# A minibinder on the strand edges of an acyl-CoA thioesterase

The surface covered by the binder consisted of two β-strands, the loop joining them, and nearby patches of helix and loop. It belonged to an acyl-CoA thioesterase from a Gammaproteobacteria bacterium, and the binder was a miniprotein of 94 residues.

Target sequence: MEIARIRLLEAVGLPLAELKRRGFAPVLRSTSIDYKKPLQLGDSVETELWISSLSRIAATMQIRFYRDGRELVASGFQKGLFVSLKTERPYRLSPQEYALFESYLRETADSDREAQATV

Starting binder sequence: GKKRLVVRYTYPDFDSFDIFSLILQKFPRLPTKVIIEIINPSVAEVFDEAKEEYKEAAKELAKLIDKNPDSDKIVFEFEFKSGSILKVTIEVKN

A model of the two together, with the target as the first chain:
Amino acid sequence: MEIARIRLLEAVGLPLAELKRRGFAPVLRSTSIDYKKPLQLGDSVETELWISSLSRIAATMQIRFYRDGRELVASGFQKGLFVSLKTERPYRLSPQEYALFESYLRETADSDREAQATV
Amino acid sequence: GKKRLVVRYTYPDFDSFDIFSLILQKFPRLPTKVIIEIINPSVAEVFDEAKEEYKEAAKELAKLIDKNPDSDKIVFEFEFKSGSILKVTIEVKN
Repeated sequence: MEIARIRLLEAVGLPLAELKRRGFAPVLRSTSIDYKKPLQLGDSVETELWISSLSRIAATMQIRFYRDGRELVASGFQKGLFVSLKTERPYRLSPQEYALFESYLRETADSDREAQATV
Repeated sequence: GKKRLVVRYTYPDFDSFDIFSLILQKFPRLPTKVIIEIINPSVAEVFDEAKEEYKEAAKELAKLIDKNPDSDKIVFEFEFKSGSILKVTIEVKN
């Protein structure tokens, strides 16, 4: 889980050294994993990562674990808060910083489900 | 454009030092759900100064798991020097 989060931060151009230079960091609030099938030593694991919720102060990262590239063995999410290193209060992403994360955001289909749920 | 990031590794991932890998390696039965929470989070937990505290927490969790091999639910708490609390809940279905 922590390696997956670090890799996503690197992929958007915000490795820990850059976050330190900018004066903020993501702080883990919670993570949850549902295990579906056992893993064995030496299994090849592929993780699929994306963002399911993004605001200027918070993000939810979704994670799926596949064995042998096709069998879903676990799924979960991680909720984080962006925090200022100076004040320890919520840090608001700049528009440019928000755009870095936005490329991994997958929520376009959710509007159809919300419309169906409206009474 | 919608993107995903794909990371491949061999289980267990040797580069992973999180409590999560420890739970998977040490637990005698497959957990159905693992929840990890940070109560009153601090920036100290993000950087290297908390690294030794995470290792200490992992050791204490391993002891708790070893003492309770038949438990359907384990709740573990560890207080960082910052005052933040790591809470780990392990649920096993059976």

The binder's first strand paired through backbone hydrogen bonds with the target between G42 and L49, and its second strand paired with target R29 to Y35. Its first helix lay against target I33 and Y35, while the loop after its second strand reached target V27 and L85.

All structures and binding effects were evaluated by computer modelling, and none was measured. Each design was made from, and compared with, the best one so far, called the parent.

## The paired strands and their flanking loops

The first design carried D13E/P41S, and the predicted effect was negative. In the parent, binder P41 rested on target V27, while binder D13 had no lasting contact. The mutant could not be placed reliably, so its contacts were unknown. A small polar serine may have suited the valine less than the rigid, nonpolar proline ring did, but neither mutation was tested alone.

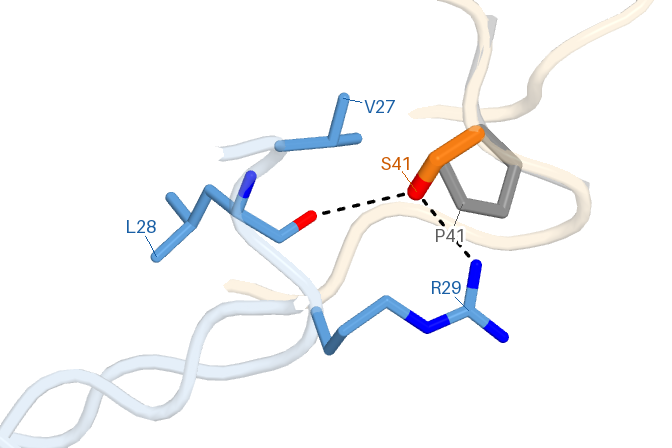
Binder mutation P41S, with the old side chain in gray, the new one in orange, and target V27, L28 and R29 in blue. Here and below, any dashes link polar atoms that lie close in one sampled model; the discussion ignores those that don't recur across predictions.

V6I/F20P/T32K/K33R had a positive predicted effect. The larger binder I6 reached target E48 as well as E46, and binder R33 kept the salt bridge to target D34 while also packing against it. Binder P20 touched target M1 and I33 as phenylalanine had, and binder K32 retained the backbone bond to target Y35. Elsewhere, binder L24 gained target L39, and binder I36 stopped packing on target T31. Added packing along the strands may have helped, though no single mutation could be credited. This design became the parent.

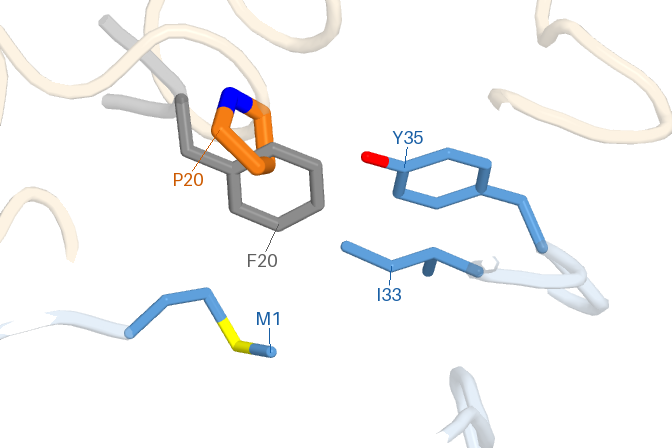
Binder mutation F20P beside target M1, I33 and Y35.

For Y11R/L30E/K32N/I36F, the predicted effect was negative. Binder Y11 had lain across target L39, Q40 and L41, and binder L30 against target Y35, K37 and P38. Binder K32 and I36 had supplied backbone pairing. No dependable model of the new complex emerged, so the cost of putting charges into two largely nonpolar contacts remained an inference.

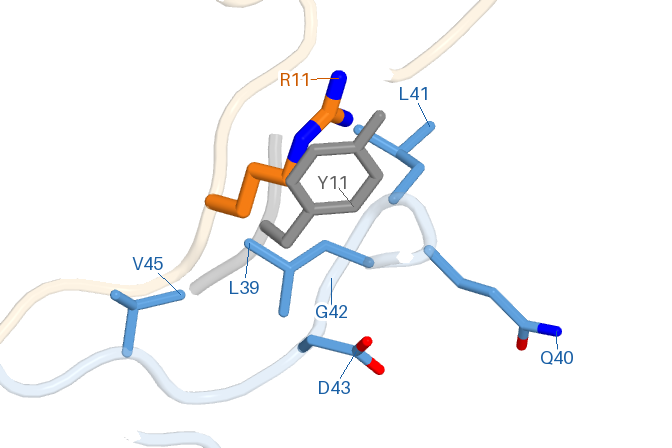
Binder mutation Y11R with target L39 through D43 and V45.

Y9S/Y11G/R33K/I38E gave a negative predicted effect. Binder S9 kept its backbone bond to target V45 but lost the packing that tyrosine had provided. Binder G11 gave up both the packing on target L39 to L41 and the backbone bonds to G42 and D43, and its neighbours T10 and P12 also lost contact, although binder F14 gained target L39. Binder K33 made no salt bridge to target D34, while binder E38 still paired with target R29. Removing the aromatic rings probably loosened this end of the first strand.

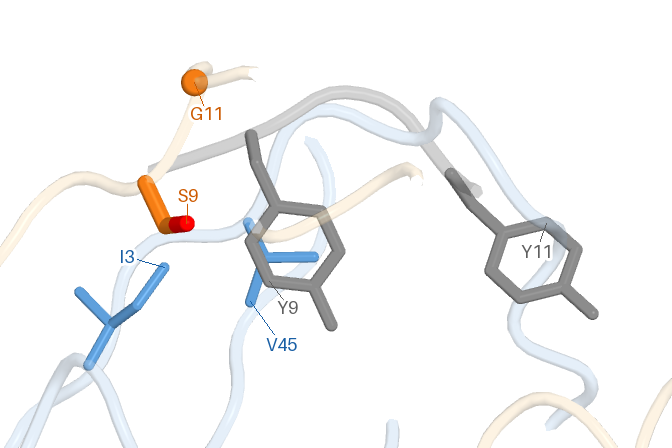
Binder mutations Y11G and Y9S near target I3 and V45, with the old binder laid onto the new pose.

With Y11F/I36K/I38F/P41D, the predicted effect was strongly negative. In the parent, binder Y11 covered the loop between the target's strands, binder I36 and I38 paired with target T31 and R29, and binder P41 met target V27. The mutant's position was too uncertain to assign contacts. One possibility was that lysine and aspartate fitted poorly into a previously nonpolar stretch. The parent stayed unchanged.

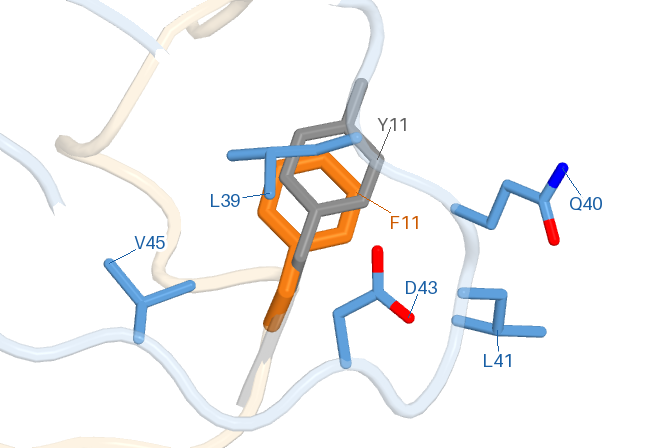
Binder mutation Y11F among target L39, Q40, L41, D43 and V45.

L30M/E53D came next, with a positive predicted effect. Binder M30 stayed on target K37 and P38 but lacked leucine's contact with target Y35, and binder position 53 made no stable contact before or after. Binder D18 and P20 lost their contacts with target M1, as did binder L24 with target L39. Flexible methionine can adapt to an uneven loop, but these contacts did not explain the gain. Both mutations were carried forward.

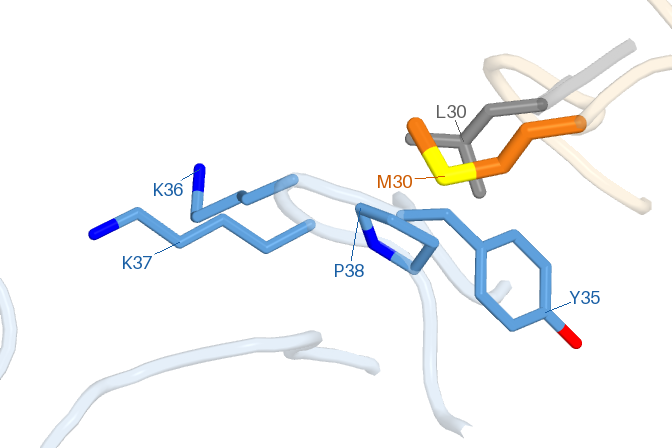
Binder mutation L30M alongside target Y35, K36, K37 and P38.

## The pocket beside target L8 and L49

The predicted effect of L5V/Y11F was neutral. Binder L5 had sat among target R7, L8, A11 and L49. The shorter, β-branched valine exchanged target A11 for Y104 and kept the backbone bond to L49. Binder F11 reproduced tyrosine's contacts, suggesting that the hydroxyl contributed little, and binder M30 spread onto target Y35 and K36. The parent was retained.

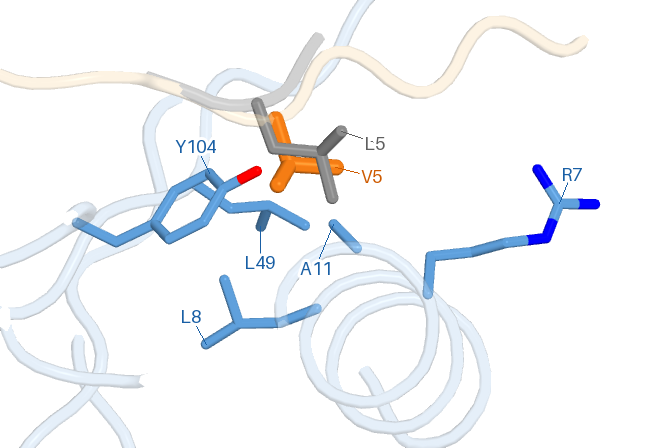
Binder mutation L5V among target R7, L8, A11, L49 and Y104.

L5V/I35D was also neutral in its predicted effect. Binder V5 and M30 shifted contacts as in the previous design. Where binder I35 had only grazed target T31 and S32, aspartate formed a hydrogen bond to S32, and binder D18 regained its bond to the backbone of target M1. Such bonds replace bonds to water, which may be why they brought no net gain. This design was set aside.

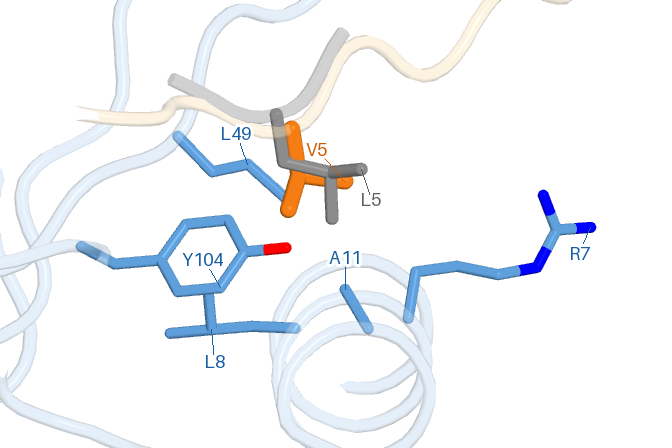
Target R7, L8, A11, L49 and Y104 around binder mutation L5V.

L5V/S16P produced a positive predicted effect. Binder V5 again traded target A11 for Y104, and binder M30 again added target Y35 and K36. Neither serine nor proline at binder position 16 held a steady contact. Since the same contact changes had appeared in both neutral designs, they did not account for the improvement. Proline may have stiffened its loop in a useful shape, though it was never tried alone. This design became the parent.

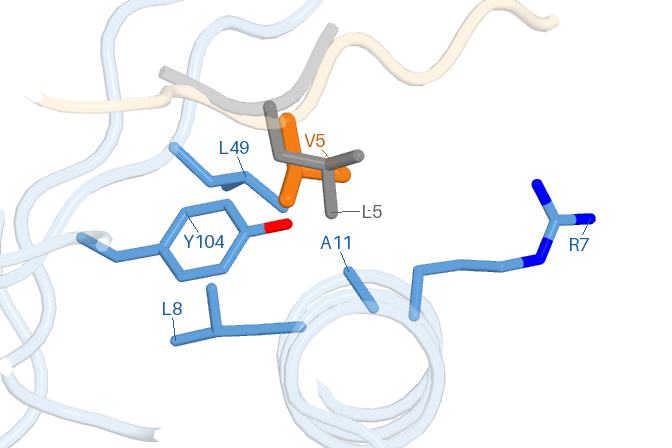
Binder mutation L5V facing target R7, L8, A11, L49 and Y104.

## The binder's N-terminus and the loop after its second strand

K3M/P41D had a strongly negative predicted effect. Binder M3 still lay against target S103 and Y104, but the backbone bond to S103 was gone. Binder D41 lost the contact that proline had made with target V27, as might be expected of a carboxylate facing a nonpolar side chain. Either loss could have mattered, although this was the third design to replace P41 and fall behind its parent.

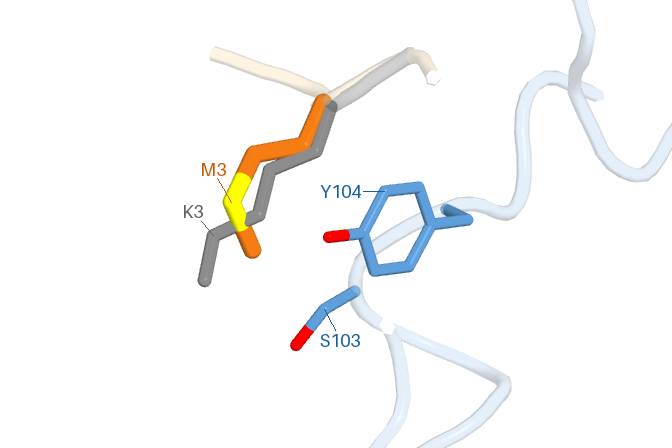
Binder mutation K3M next to target S103 and Y104.

For K3V/R33M/I35L/F47Y, the predicted effect was strongly negative. In the parent, binder K3 bonded to the backbone of target S103, binder R33 formed a salt bridge with target D34, and binder F47 leaned on target K20 and L85. Binder I35 hardly reached the target. The new complex was too uncertain to interpret. Methionine could not have kept the salt bridge, and tyrosine's hydroxyl may have been awkward to bury, but the cause was unresolved.

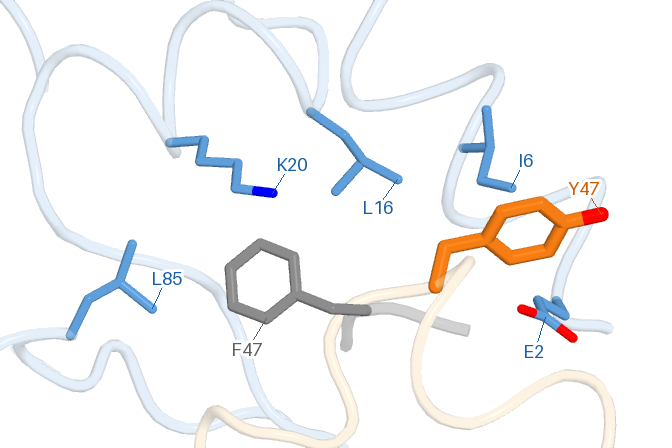
Binder mutation F47Y with target E2, I6, L16, K20 and L85.

The pair R4F/F47I had a negative predicted effect. Binder F4 still touched target E48 and avoided arginine's closeness to the like charges of target R106 and R113, but it forfeited the salt bridge to E48. Binder I47 no longer reached target K20 and L85. Binder K3 also lost its backbone bond to target S103, and binder V5 its contact with target R7. These losses apparently outweighed any relief from repulsion, and the parent was kept.

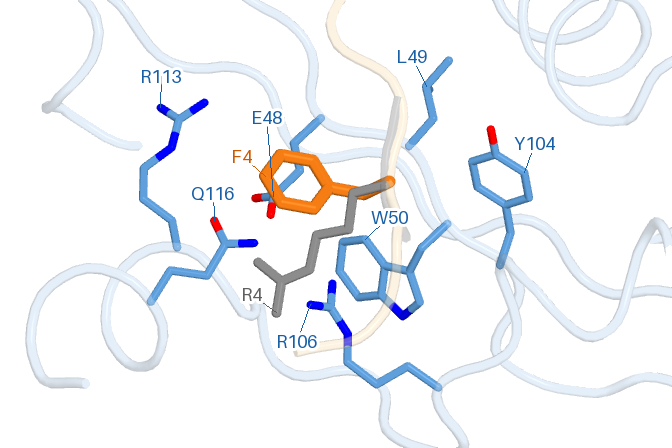
Binder mutation R4F near target E48, W50, R106 and R113.

## The target's connecting loop and the rim of the interface

Y11F/F27L had a positive predicted effect. Like tyrosine, binder F11 covered target L39, Q40 and L41 and made backbone bonds to G42 and D43. Binder position 27 had no persistent contact with either side chain. The contacts thus offered no explanation, and Y11F had earlier been part of a neutral design, so a change in the binder's own packing was also possible. Both mutations passed into the new parent.

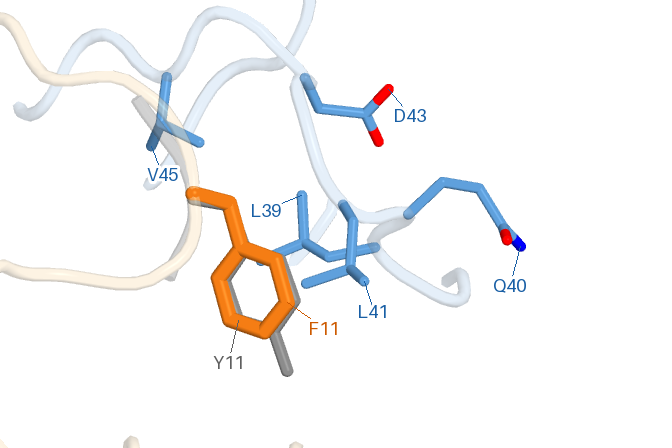
Binder mutation Y11F against target L39, Q40, L41, D43 and V45.

With K2N/Q25Y, the predicted effect was negative. Binder K2 had stretched along target L105 and R106, whereas N2 made a backbone bond to target S103 instead. Binder position 25 stayed out of steady contact, and binder D18 lost its bond to target M1. The new hydrogen bond may have been poor compensation for the packing of lysine's long chain.

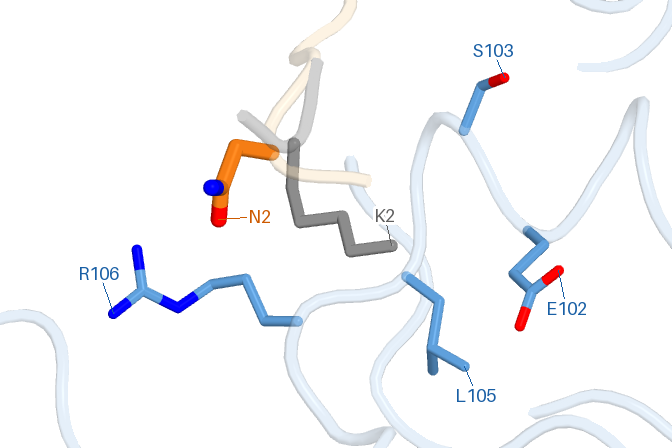
Binder mutation K2N beside target E102, S103, L105 and R106.

The predicted effect of F17Y/L24A was negative. Binder L24 had packed against target Y35, which the short alanine only brushed, and neither ring at binder position 17 engaged the target steadily. Binder P20 gained contact with target M1 and a backbone hydrogen bond to target Y35. Poorer nonpolar cover for that tyrosine was a plausible cause of the decline.

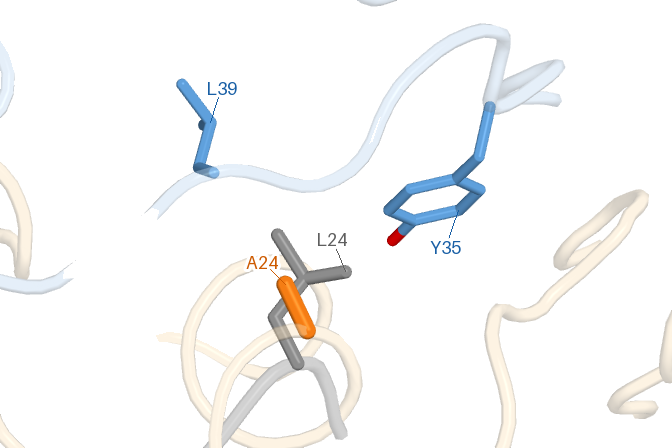
Binder mutation L24A opposite target Y35 and L39.

V5L/L24Q gave a negative predicted effect. The restored binder L5 touched target R7 and A11 and left Y104. Binder Q24 reached target L39 as well as Y35, binder Y9 gained target T47, and the backbone of binder P20 bonded to target Y35. Wider contact therefore did not ensure a better prediction. Placing a polar amide between nonpolar groups may have been costly, though its effect could not be separated from the reversion.

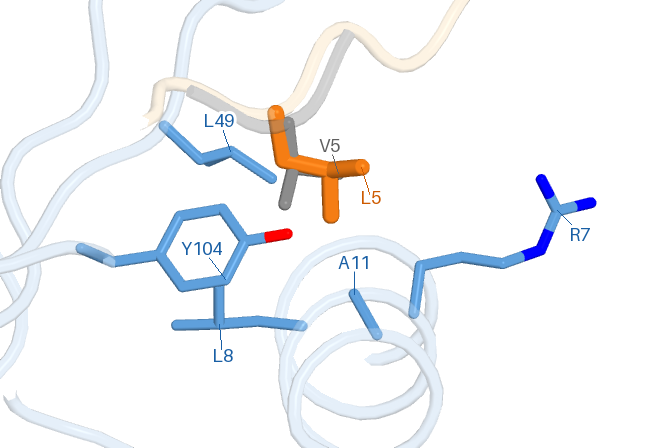
Binder mutation V5L among target R7, L8, A11, L49 and Y104.

## The whole interface

The best design was the parent established by Y11F/F27L. It differed from the start by L5V/V6I/Y11F/S16P/F20P/F27L/L30M/T32K/K33R/E53D. The combined predicted effect was strongly positive, and the interface was modelled with confidence.

Final binder sequence: GKKRVIVRYTFPDFDPFDIPSLILQKLPRMPKRVIIEIINPSVAEVFDEAKEDYKEAAKELAKLIDKNPDSDKIVFEFEFKSGSILKVTIEVKN

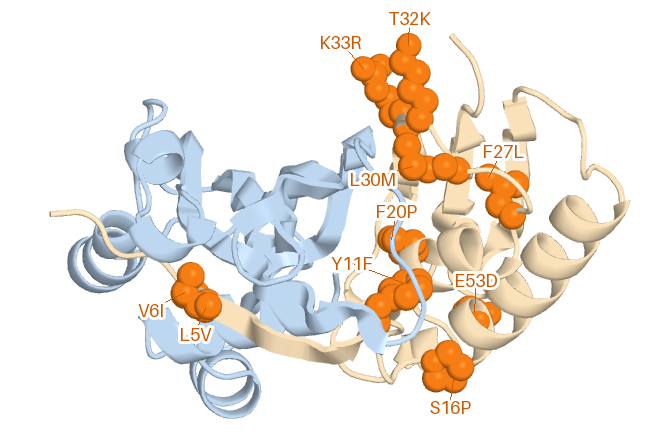
The final complex, with the target in pale blue, the binder in pale orange, and side chains that differ from the start as orange spheres.

The predictions favored a binder that paired its backbone with both target strands and covered the adjoining surface with nonpolar side chains. On the first strand, that meant an aliphatic residue such as valine at binder position 5, near target L8 and L49, and aromatic rings at positions 9 and 11, over target V45 and L39 to L41. Around target Y35 to P38, the favored designs had binder L24 and M30. Binder P41 met target V27, and binder F47 met target K20 and L85. Arginines at binder positions 4, 8 and 33 matched target E48, E46 and D34, while binder K2 and K3 lay along target S103 to R106.

The predictions went against designs that shrank binder positions 9, 11, 24 or 47, gave up the salt bridges, replaced the N-terminal lysines, or put polar groups into nonpolar contacts, most consistently at binder P41. Because every design combined mutations, these preferences were inferred from patterns across designs.